# An antibody Fv at an arginine-rich site on adrenodoxin oxidoreductase

Target sequence: MFELNSERLSLYCNVCLGRDVTYDELCKDYDAVVLAYGARRQKRLQIPNIQSKNVFSGGDFVSWYNAVPNMKAPNLDSNRAVIIGVGNVALDCCRILLSANSDRIIKSDMPTDILEHLSKSRINHVTIIGRRGPL

Starting Fv: VH: QVKLVESGGGVVQPGRSLRLSCEASGFTFSDYDMHWVRQAPGKGLEWVAVINDFGDLTYYADSVKGRFTISRDNSKNTVFMQMDSLRAEDTAVYYCHRELDEDRGDNDYWGQGTLVTVSS VL: DIQMTQSPSTLSASVGDRVTITCRASQSIRSELAWYQQKAGKAPKLLIYKASTLQSGVPSRFSGSGSETDFTLTISSLQPDDVATYYCQQEYSQRDTFGQGTKVEIK

The predicted pose of the binder on its target:
Amino acid sequence: MFELNSERLSLYCNVCLGRDVTYDELCKDYDAVVLAYGARRQKRLQIPNIQSKNVFSGGDFVSWYNAVPNMKAPNLDSNRAVIIGVGNVALDCCRILLSANSDRIIKSDMPTDILEHLSKSRINHVTIIGRRGPL
Amino acid sequence: QVKLVESGGGVVQPGRSLRLSCEASGFTFSDYDMHWVRQAPGKGLEWVAVINDFGDLTYYADSVKGRFTISRDNSKNTVFMQMDSLRAEDTAVYYCHRELDEDRGDNDYWGQGTLVTVSS
Amino acid sequence: DIQMTQSPSTLSASVGDRVTITCRASQSIRSELAWYQQKAGKAPKLLIYKASTLQSGVPSRFSGSGSETDFTLTISSLQPDDVATYYCQQEYSQRDTFGQGTKVEIK
Repeated sequence: MFELNSERLSLYCNVCLGRDVTYDELCKDYDAVVLAYGARRQKRLQIPNIQSKNVFSGGDFVSWYNAVPNMKAPNLDSNRAVIIGVGNVALDCCRILLSANSDRIIKSDMPTDILEHLSKSRINHVTIIGRRGPL
Repeated sequence: QVKLVESGGGVVQPGRSLRLSCEASGFTFSDYDMHWVRQAPGKGLEWVAVINDFGDLTYYADSVKGRFTISRDNSKNTVFMQMDSLRAEDTAVYYCHRELDEDRGDNDYWGQGTLVTVSS
Repeated sequence: DIQMTQSPSTLSASVGDRVTITCRASQSIRSELAWYQQKAGKAPKLLIYKASTLQSGVPSRFSGSGSETDFTLTISSLQPDDVATYYCQQEYSQRDTFGQGTKVEIK
């Protein structure tokens, strides 16, 4: 998996949102921004309304493709995504985004509407940014 | 090992000021948001204040807002709380608390507490 | 501020009993709730965060459930080492308020 996805995945460790890079810089440099680091730190940053700029919560994305009721489908009509965080939610988001059109996902038992939405994804590169590396 | 040591407690009269310190060791202090939590004798826990890792974002309980100031010096691995206009209801043990880092899946840590008594 | 109301205030049970403590928030806090244990003369210890995630090193007899406004801490089989006061704390708002506490005793 990692070898097949190495051209589609970049990992930057020791990069802190608000210290080393700003939210505005990420929104400028990437088509989609996924906020997937700890909820307690995220709330303190008071990040602006995410619905207007292809910015979405990693937790909401995970809930959506797990068919949690009343979850909004994310906008996947973007090329380059950045994920902020290296925890389990961040890695789950990364896995789904990089394999959205794969045979493994298409043949999974995901609901048909979720599979159809993932099949329309244009995301071709994912960057992960974290304060520390993966454990 | 992670250690948090509070100091600066004591007995003071109402209207006076006190400054608490919490010295940290055994971890990278500048990576963590830090809290003060207090407990009046025989009473429950009361959250007081938080400061983020950079020290530029702070939040306070309504009961202390405008009177208490949390700050940090990352070069000295220390969190401070300046307590002004102290009242009898501020009498409590004050704990320094390191919240867990959800990205690392680590634990939280607490100091032993320092007692502040506000009485005539 | 979001007020957190615990019940009961004091609970007496026998070793081996199933113990349930509830916590109600004055508004939705989604799943942003933690449970702490405090033994007499000691600092608090985190048991559960995100309503149901068990902290490393906490015995599996502890569990948490609930969302939105109603949350429960359960001890499946009470042990003597569990004599303590238990606190919920919401972590949803900028001000991380605690419940009033529940003292657990053994008959």

The target was a mitochondrial NADPH:adrenodoxin oxidoreductase from Rhabditida, possibly a single domain, identified by orthology to a C. elegans protein. The site combined helical R40, R41, K43 and R44 with loops bearing R19, Y37, V86, R131 and R132. Binder residues are marked VH or VL and numbered sequentially along each chain; unmarked residues belong to the target. All structures were modeled, and every effect on binding is a prediction, not a measurement.

## The first and second heavy-chain loops

With VH Y32->F, the Fv was predicted to bind less avidly than the starting design, the initial incumbent. The tyrosine had only grazed R41, and without its hydroxyl the complex could not be modeled reliably. So faint a contact did not explain the loss.

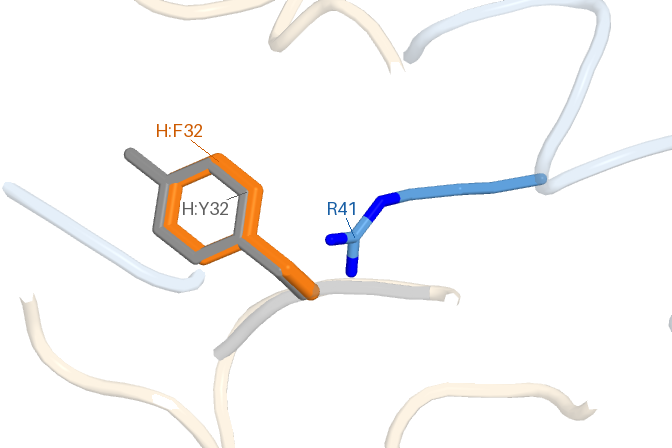
VH Y32->F laid onto the earlier pose near R41, with the old side chain gray, the new one orange and target residues blue. Dashes in these pictures mark polar contacts in a single prediction; a bond that most other predictions lack is treated as absent in the text.

For VH F54->L with VL E91->R, computed binding deteriorated sharply. The phenylalanine had rested against C16 and R19, while the glutamate had formed a salt bridge with R40. No dependable pose emerged. An arginine facing R40 could be repulsive, but the two changes were not separated.

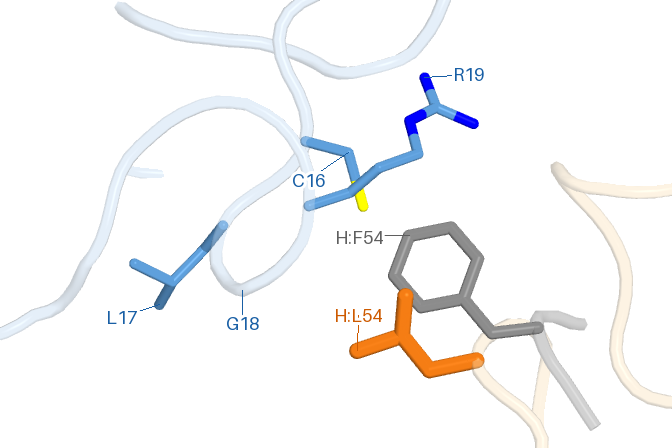
VH F54->L beside target C16, L17, G18 and R19.

With VH Y59->W and VH D101->T in place, predicted binding fell. The tyrosine had lain against R44 and hydrogen-bonded to its backbone; the aspartate had just brushed R41. The pose became uncertain, and either the bulkier ring or the missing charge could have been responsible.

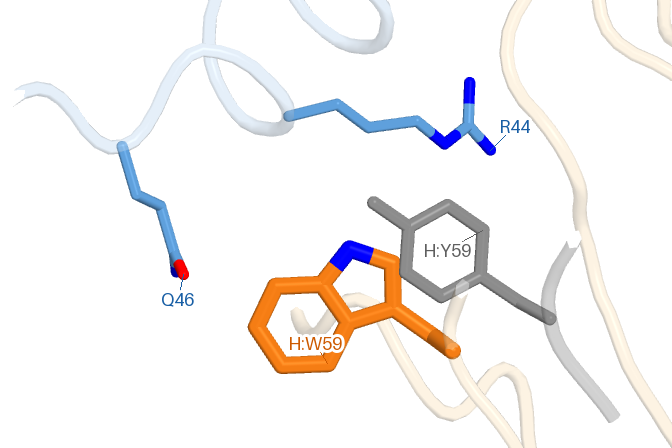
VH Y59->W near target R44 and Q46.

Given VH F54->Y and VH Y59->E, the Fv was expected to bind far less avidly. One change added a hydroxyl near C16 and R19, and the other removed the ring beside R44. No trustworthy arrangement resulted, so an extra acid near an arginine was evidently no guarantee of improvement.

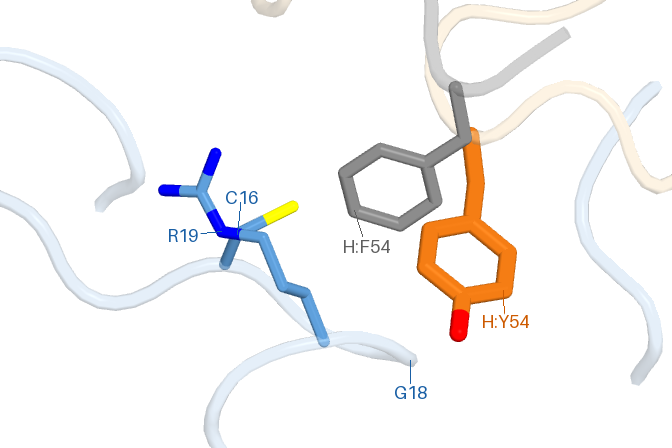
VH F54->Y beside target C16, G18 and R19.

## CDR-H3 and the loop around V86

For VH L57->N with VH D103->E, predicted binding improved, and this design became the incumbent. The asparagine traded the leucine's contact with L45 for a hydrogen bond to the R44 backbone. The aspartate had hovered near A36–G38, V86 and G87, whereas the longer glutamate settled against G85 and V86 and hydrogen-bonded to the V86 backbone. Either new bond might have helped.

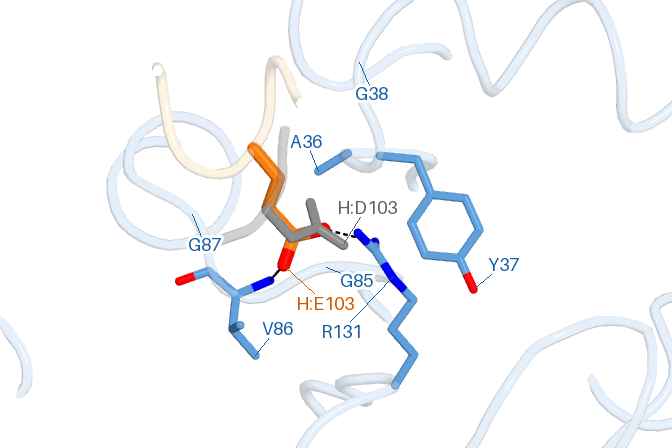
VH D103->E among target Y37, G38, G85, V86, G87 and R131.

With VH N107->G in place, computed binding fell. Neither residue held a lasting contact with the target, so the interface offered no explanation. Glycine may have made the loop too flexible.

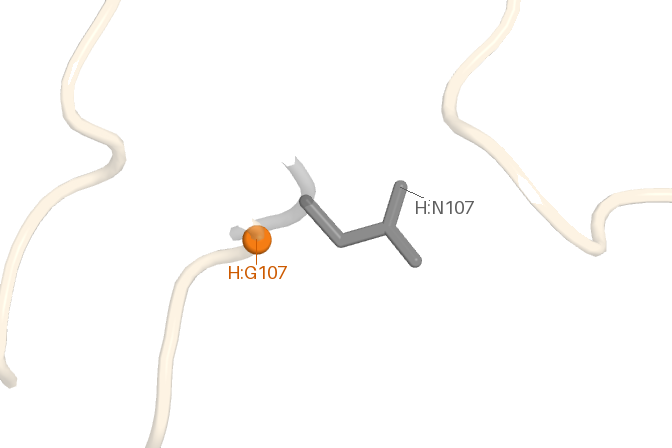
VH N107->G, with no target residue close enough to be drawn.

With VH R104->F, the Fv was predicted to bind more avidly, and the change was retained. The arginine had pressed against R132, bringing two positive charges together. Phenylalanine kept that contact and also met V86, probably replacing repulsion with favorable nonpolar packing.

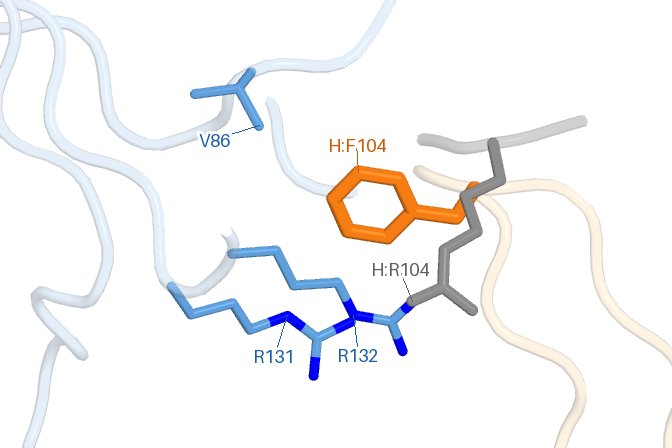
VH R104->F beside target V86, R131 and R132.

For VH E103->N, modeled binding deteriorated relative to the incumbent. The glutamate had contacted Y37 and G85, hydrogen-bonded to the V86 backbone and paired with R131. The shorter, neutral asparagine engaged only Y37, bonding to its backbone. New salt bridges from VH D53 and VH D101 apparently did not compensate.

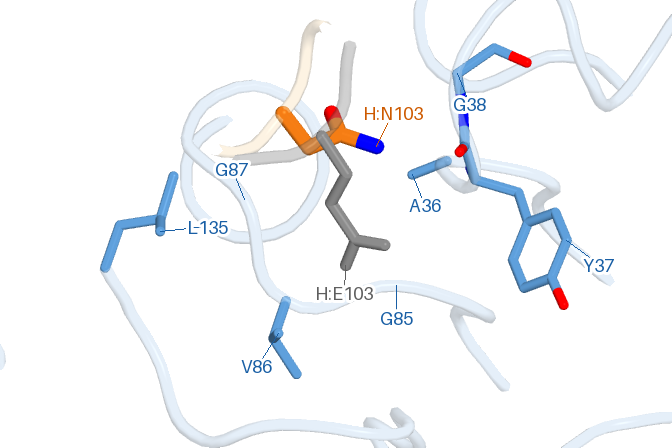
VH E103->N among target Y37, G38, G85, V86 and G87.

## The R19 loop, the basic helix and the CDR-H3 acids

With VH F54->L and VL E91->G in place, predicted binding rose, and both changes were carried forward. Leucine kept the ring's contacts with G18 and R19 but not L17. Glycine gave up the salt bridge to R40 while preserving a backbone hydrogen bond to K43. Elsewhere, VL Q89 bonded to R40, VH S30 to R19, and VH D106 paired with R132, although a few other contacts lapsed.

Neither change was isolated. The same leucine had fared very poorly alongside VL R91, however, which suggested that the arginine had been the liability there.

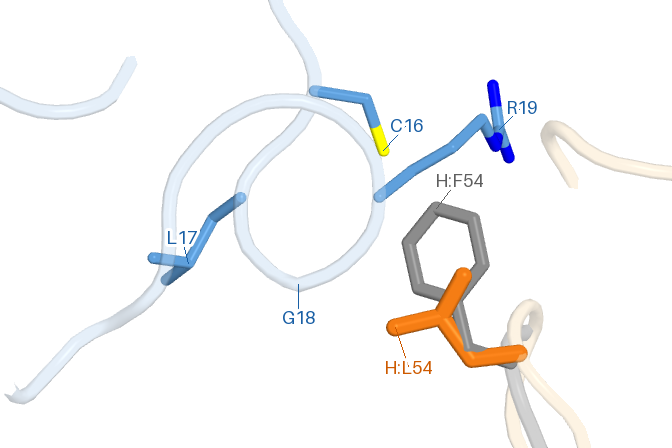
VH F54->L beside target C16, L17, G18 and R19.

With VH E103->D, the Fv was expected to bind far less avidly. Aspartate still lay against Y37, but it bonded to the G38 backbone in place of V86 and G87. Since the charge was unchanged, the likely cause was reach: one methylene fewer left the carboxylate short of the loop.

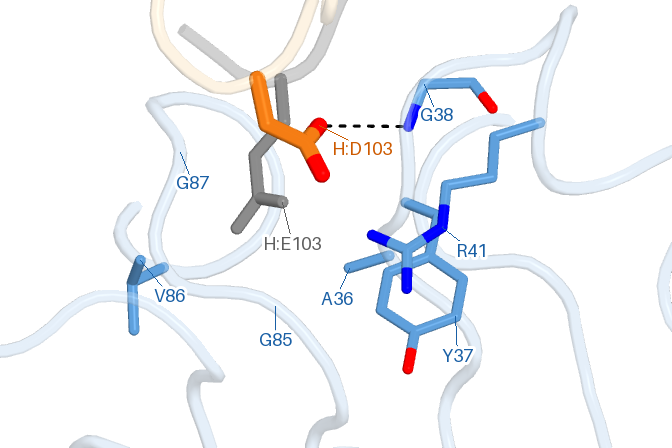
VH E103->D among target Y37, G38, V86 and G87.

For VH E102->V with VL Q89->Y, computed binding deteriorated markedly, and the model gave no reliable complex. The glutamate had bonded to the A39 and R40 backbone and formed a salt bridge with R40, which the glutamine also hydrogen-bonded. Valine could make none of those side-chain bonds and tyrosine might have crowded the site, but their shares were unresolved.

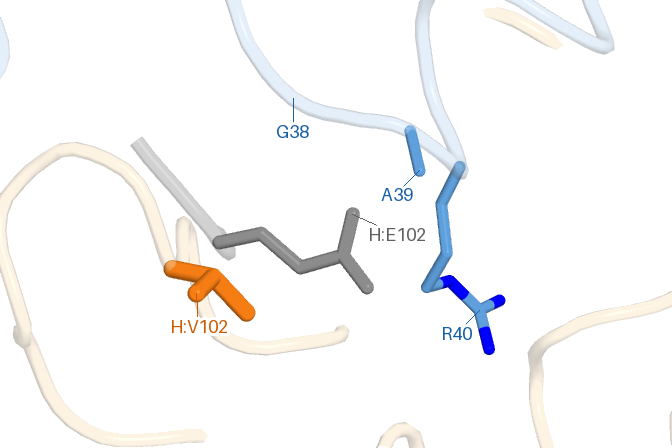
VH E102->V beside target G38, A39 and R40.

With VH D31->W and VH E99->I in place, predicted binding fell. Tryptophan preserved the backbone hydrogen bond to R131 and extended its contact to R132. Isoleucine stayed against R40 but could not keep the salt bridge to R44, and VH E102 lost its own to R40. The added nonpolar surface seemingly did not repay the lost charge pairing.

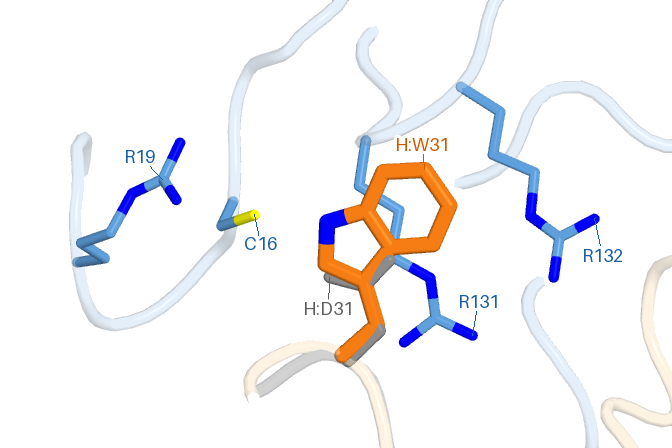
VH D31->W near target C16, R19, R131 and R132.

## Around R132 and CDR-L3

Given VH F104->R and VL Q94->N, the Fv was predicted to bind less avidly. Arginine restored the like-charge encounter with R132 and lost the V86 contact, while the salt bridge from VH D106 disappeared. The shorter asparagine no longer bonded to the K43 backbone. The result agreed with the earlier preference for phenylalanine, though both changes may have contributed.

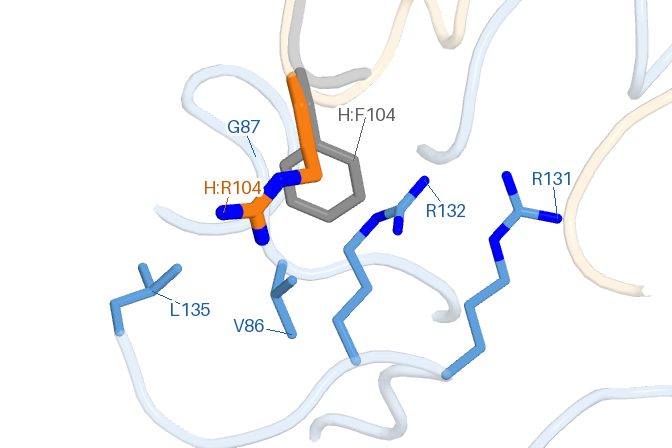
VH F104->R beside target V86, G87, R131 and R132.

For VH D106->E with VL A34->L, computed binding persisted essentially unchanged, and the incumbent stood. Either acid paired with R132, and leucine, like alanine, only skimmed R40. Salt bridges shifted elsewhere without an evident net benefit.

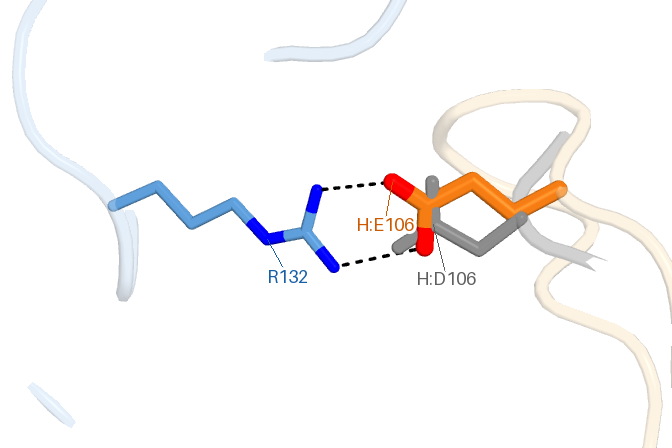
VH D106->E beside target R132.

With VH E103->Y in place, predicted binding fell steeply. Tyrosine touched G87 but gave up the Y37 contact and the hydrogen bonds to V86 and G87. VH D101 also lost its salt bridges to R131 and R132. A bulky ring was apparently a poor substitute for a carboxylate that could accept bonds from backbone amides.

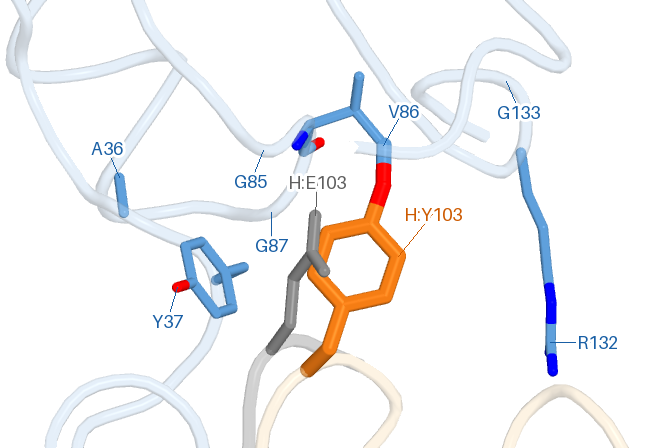
VH E103->Y among target Y37, G85, V86, G87 and R132.

With VH F104->S and VL G91->E, the Fv was expected to bind less avidly. Serine left V86 and scarcely reached R132, which also lost its bonds to VH Y32 and VH D106. The glutamate regained the R40 salt bridge but dropped the backbone bond to K43. Lost ring packing was a plausible cause, though not one tested alone.

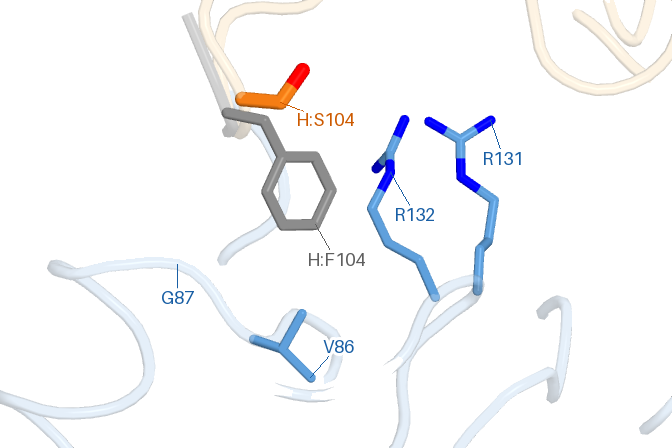
VH F104->S near target V86, G87, R131 and R132.

For VH E103->D with VL Q94->T, modeled binding deteriorated greatly. Aspartate again bonded to G38 instead of V86 and G87, while threonine leaned on K43 without the glutamine's hydrogen bond. The aspartate alone had already caused a large predicted loss, so the threonine's effect remained unclear.

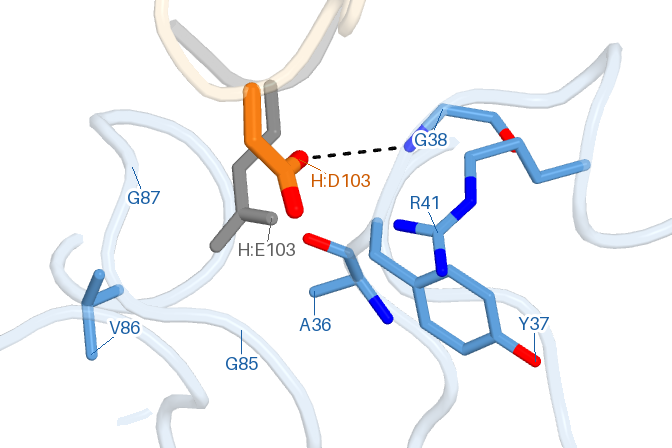
VH E103->D among target Y37, G38, V86 and G87.

## The assembled interface

The best design carried VH F54->L, VH L57->N, VH D103->E, VH R104->F and VL E91->G. It was predicted to bind far better than the starting Fv, through a confidently modeled interface.

Final Fv: VH: QVKLVESGGGVVQPGRSLRLSCEASGFTFSDYDMHWVRQAPGKGLEWVAVINDLGDNTYYADSVKGRFTISRDNSKNTVFMQMDSLRAEDTAVYYCHRELDEEFGDNDYWGQGTLVTVSS VL: DIQMTQSPSTLSASVGDRVTITCRASQSIRSELAWYQQKAGKAPKLLIYKASTLQSGVPSRFSGSGSETDFTLTISSLQPDDVATYYCQQGYSQRDTFGQGTKVEIK

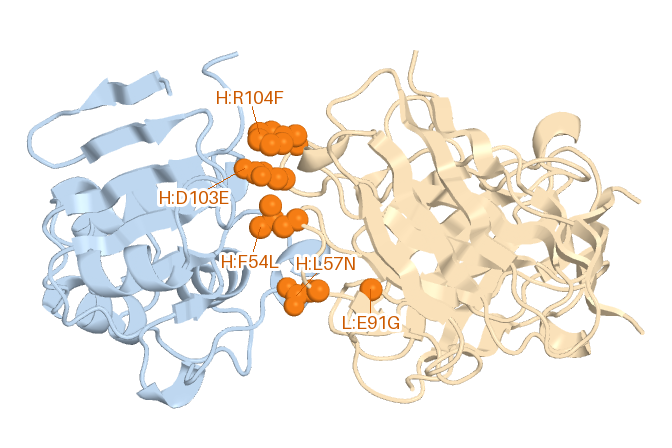
The final complex, with the target pale blue, the binder pale orange and the side chains that differ from the start as orange spheres.

The predictions favored an acidic binder with precisely placed side chains. The clearest preference was glutamate at VH 103, long enough to reach the V86 and G87 backbone; aspartate, asparagine and tyrosine all fared worse. Beside it, phenylalanine at VH 104 suited V86 and R132.

VH D33, VH E99, VH E102 and VL D96 met the charges of R40, K43 and R44, while VH D101 and VH D106 engaged the R131–R132 pair. VH Y59, VH N57 and VL Q94 added packing or hydrogen bonds along K43–Q46. These roles, like the preference for leucine at VH 54 and glycine at VL 91, rested on modeled contacts or paired changes and were less certain.

The predictions argued against placing arginine opposite the target's arginines, exchanging paired acids for nonpolar residues, or shortening side chains that reached the target's backbone. They also favored keeping VH Y32 and VH N107, whose sparse contacts had given no warning that replacement would be costly.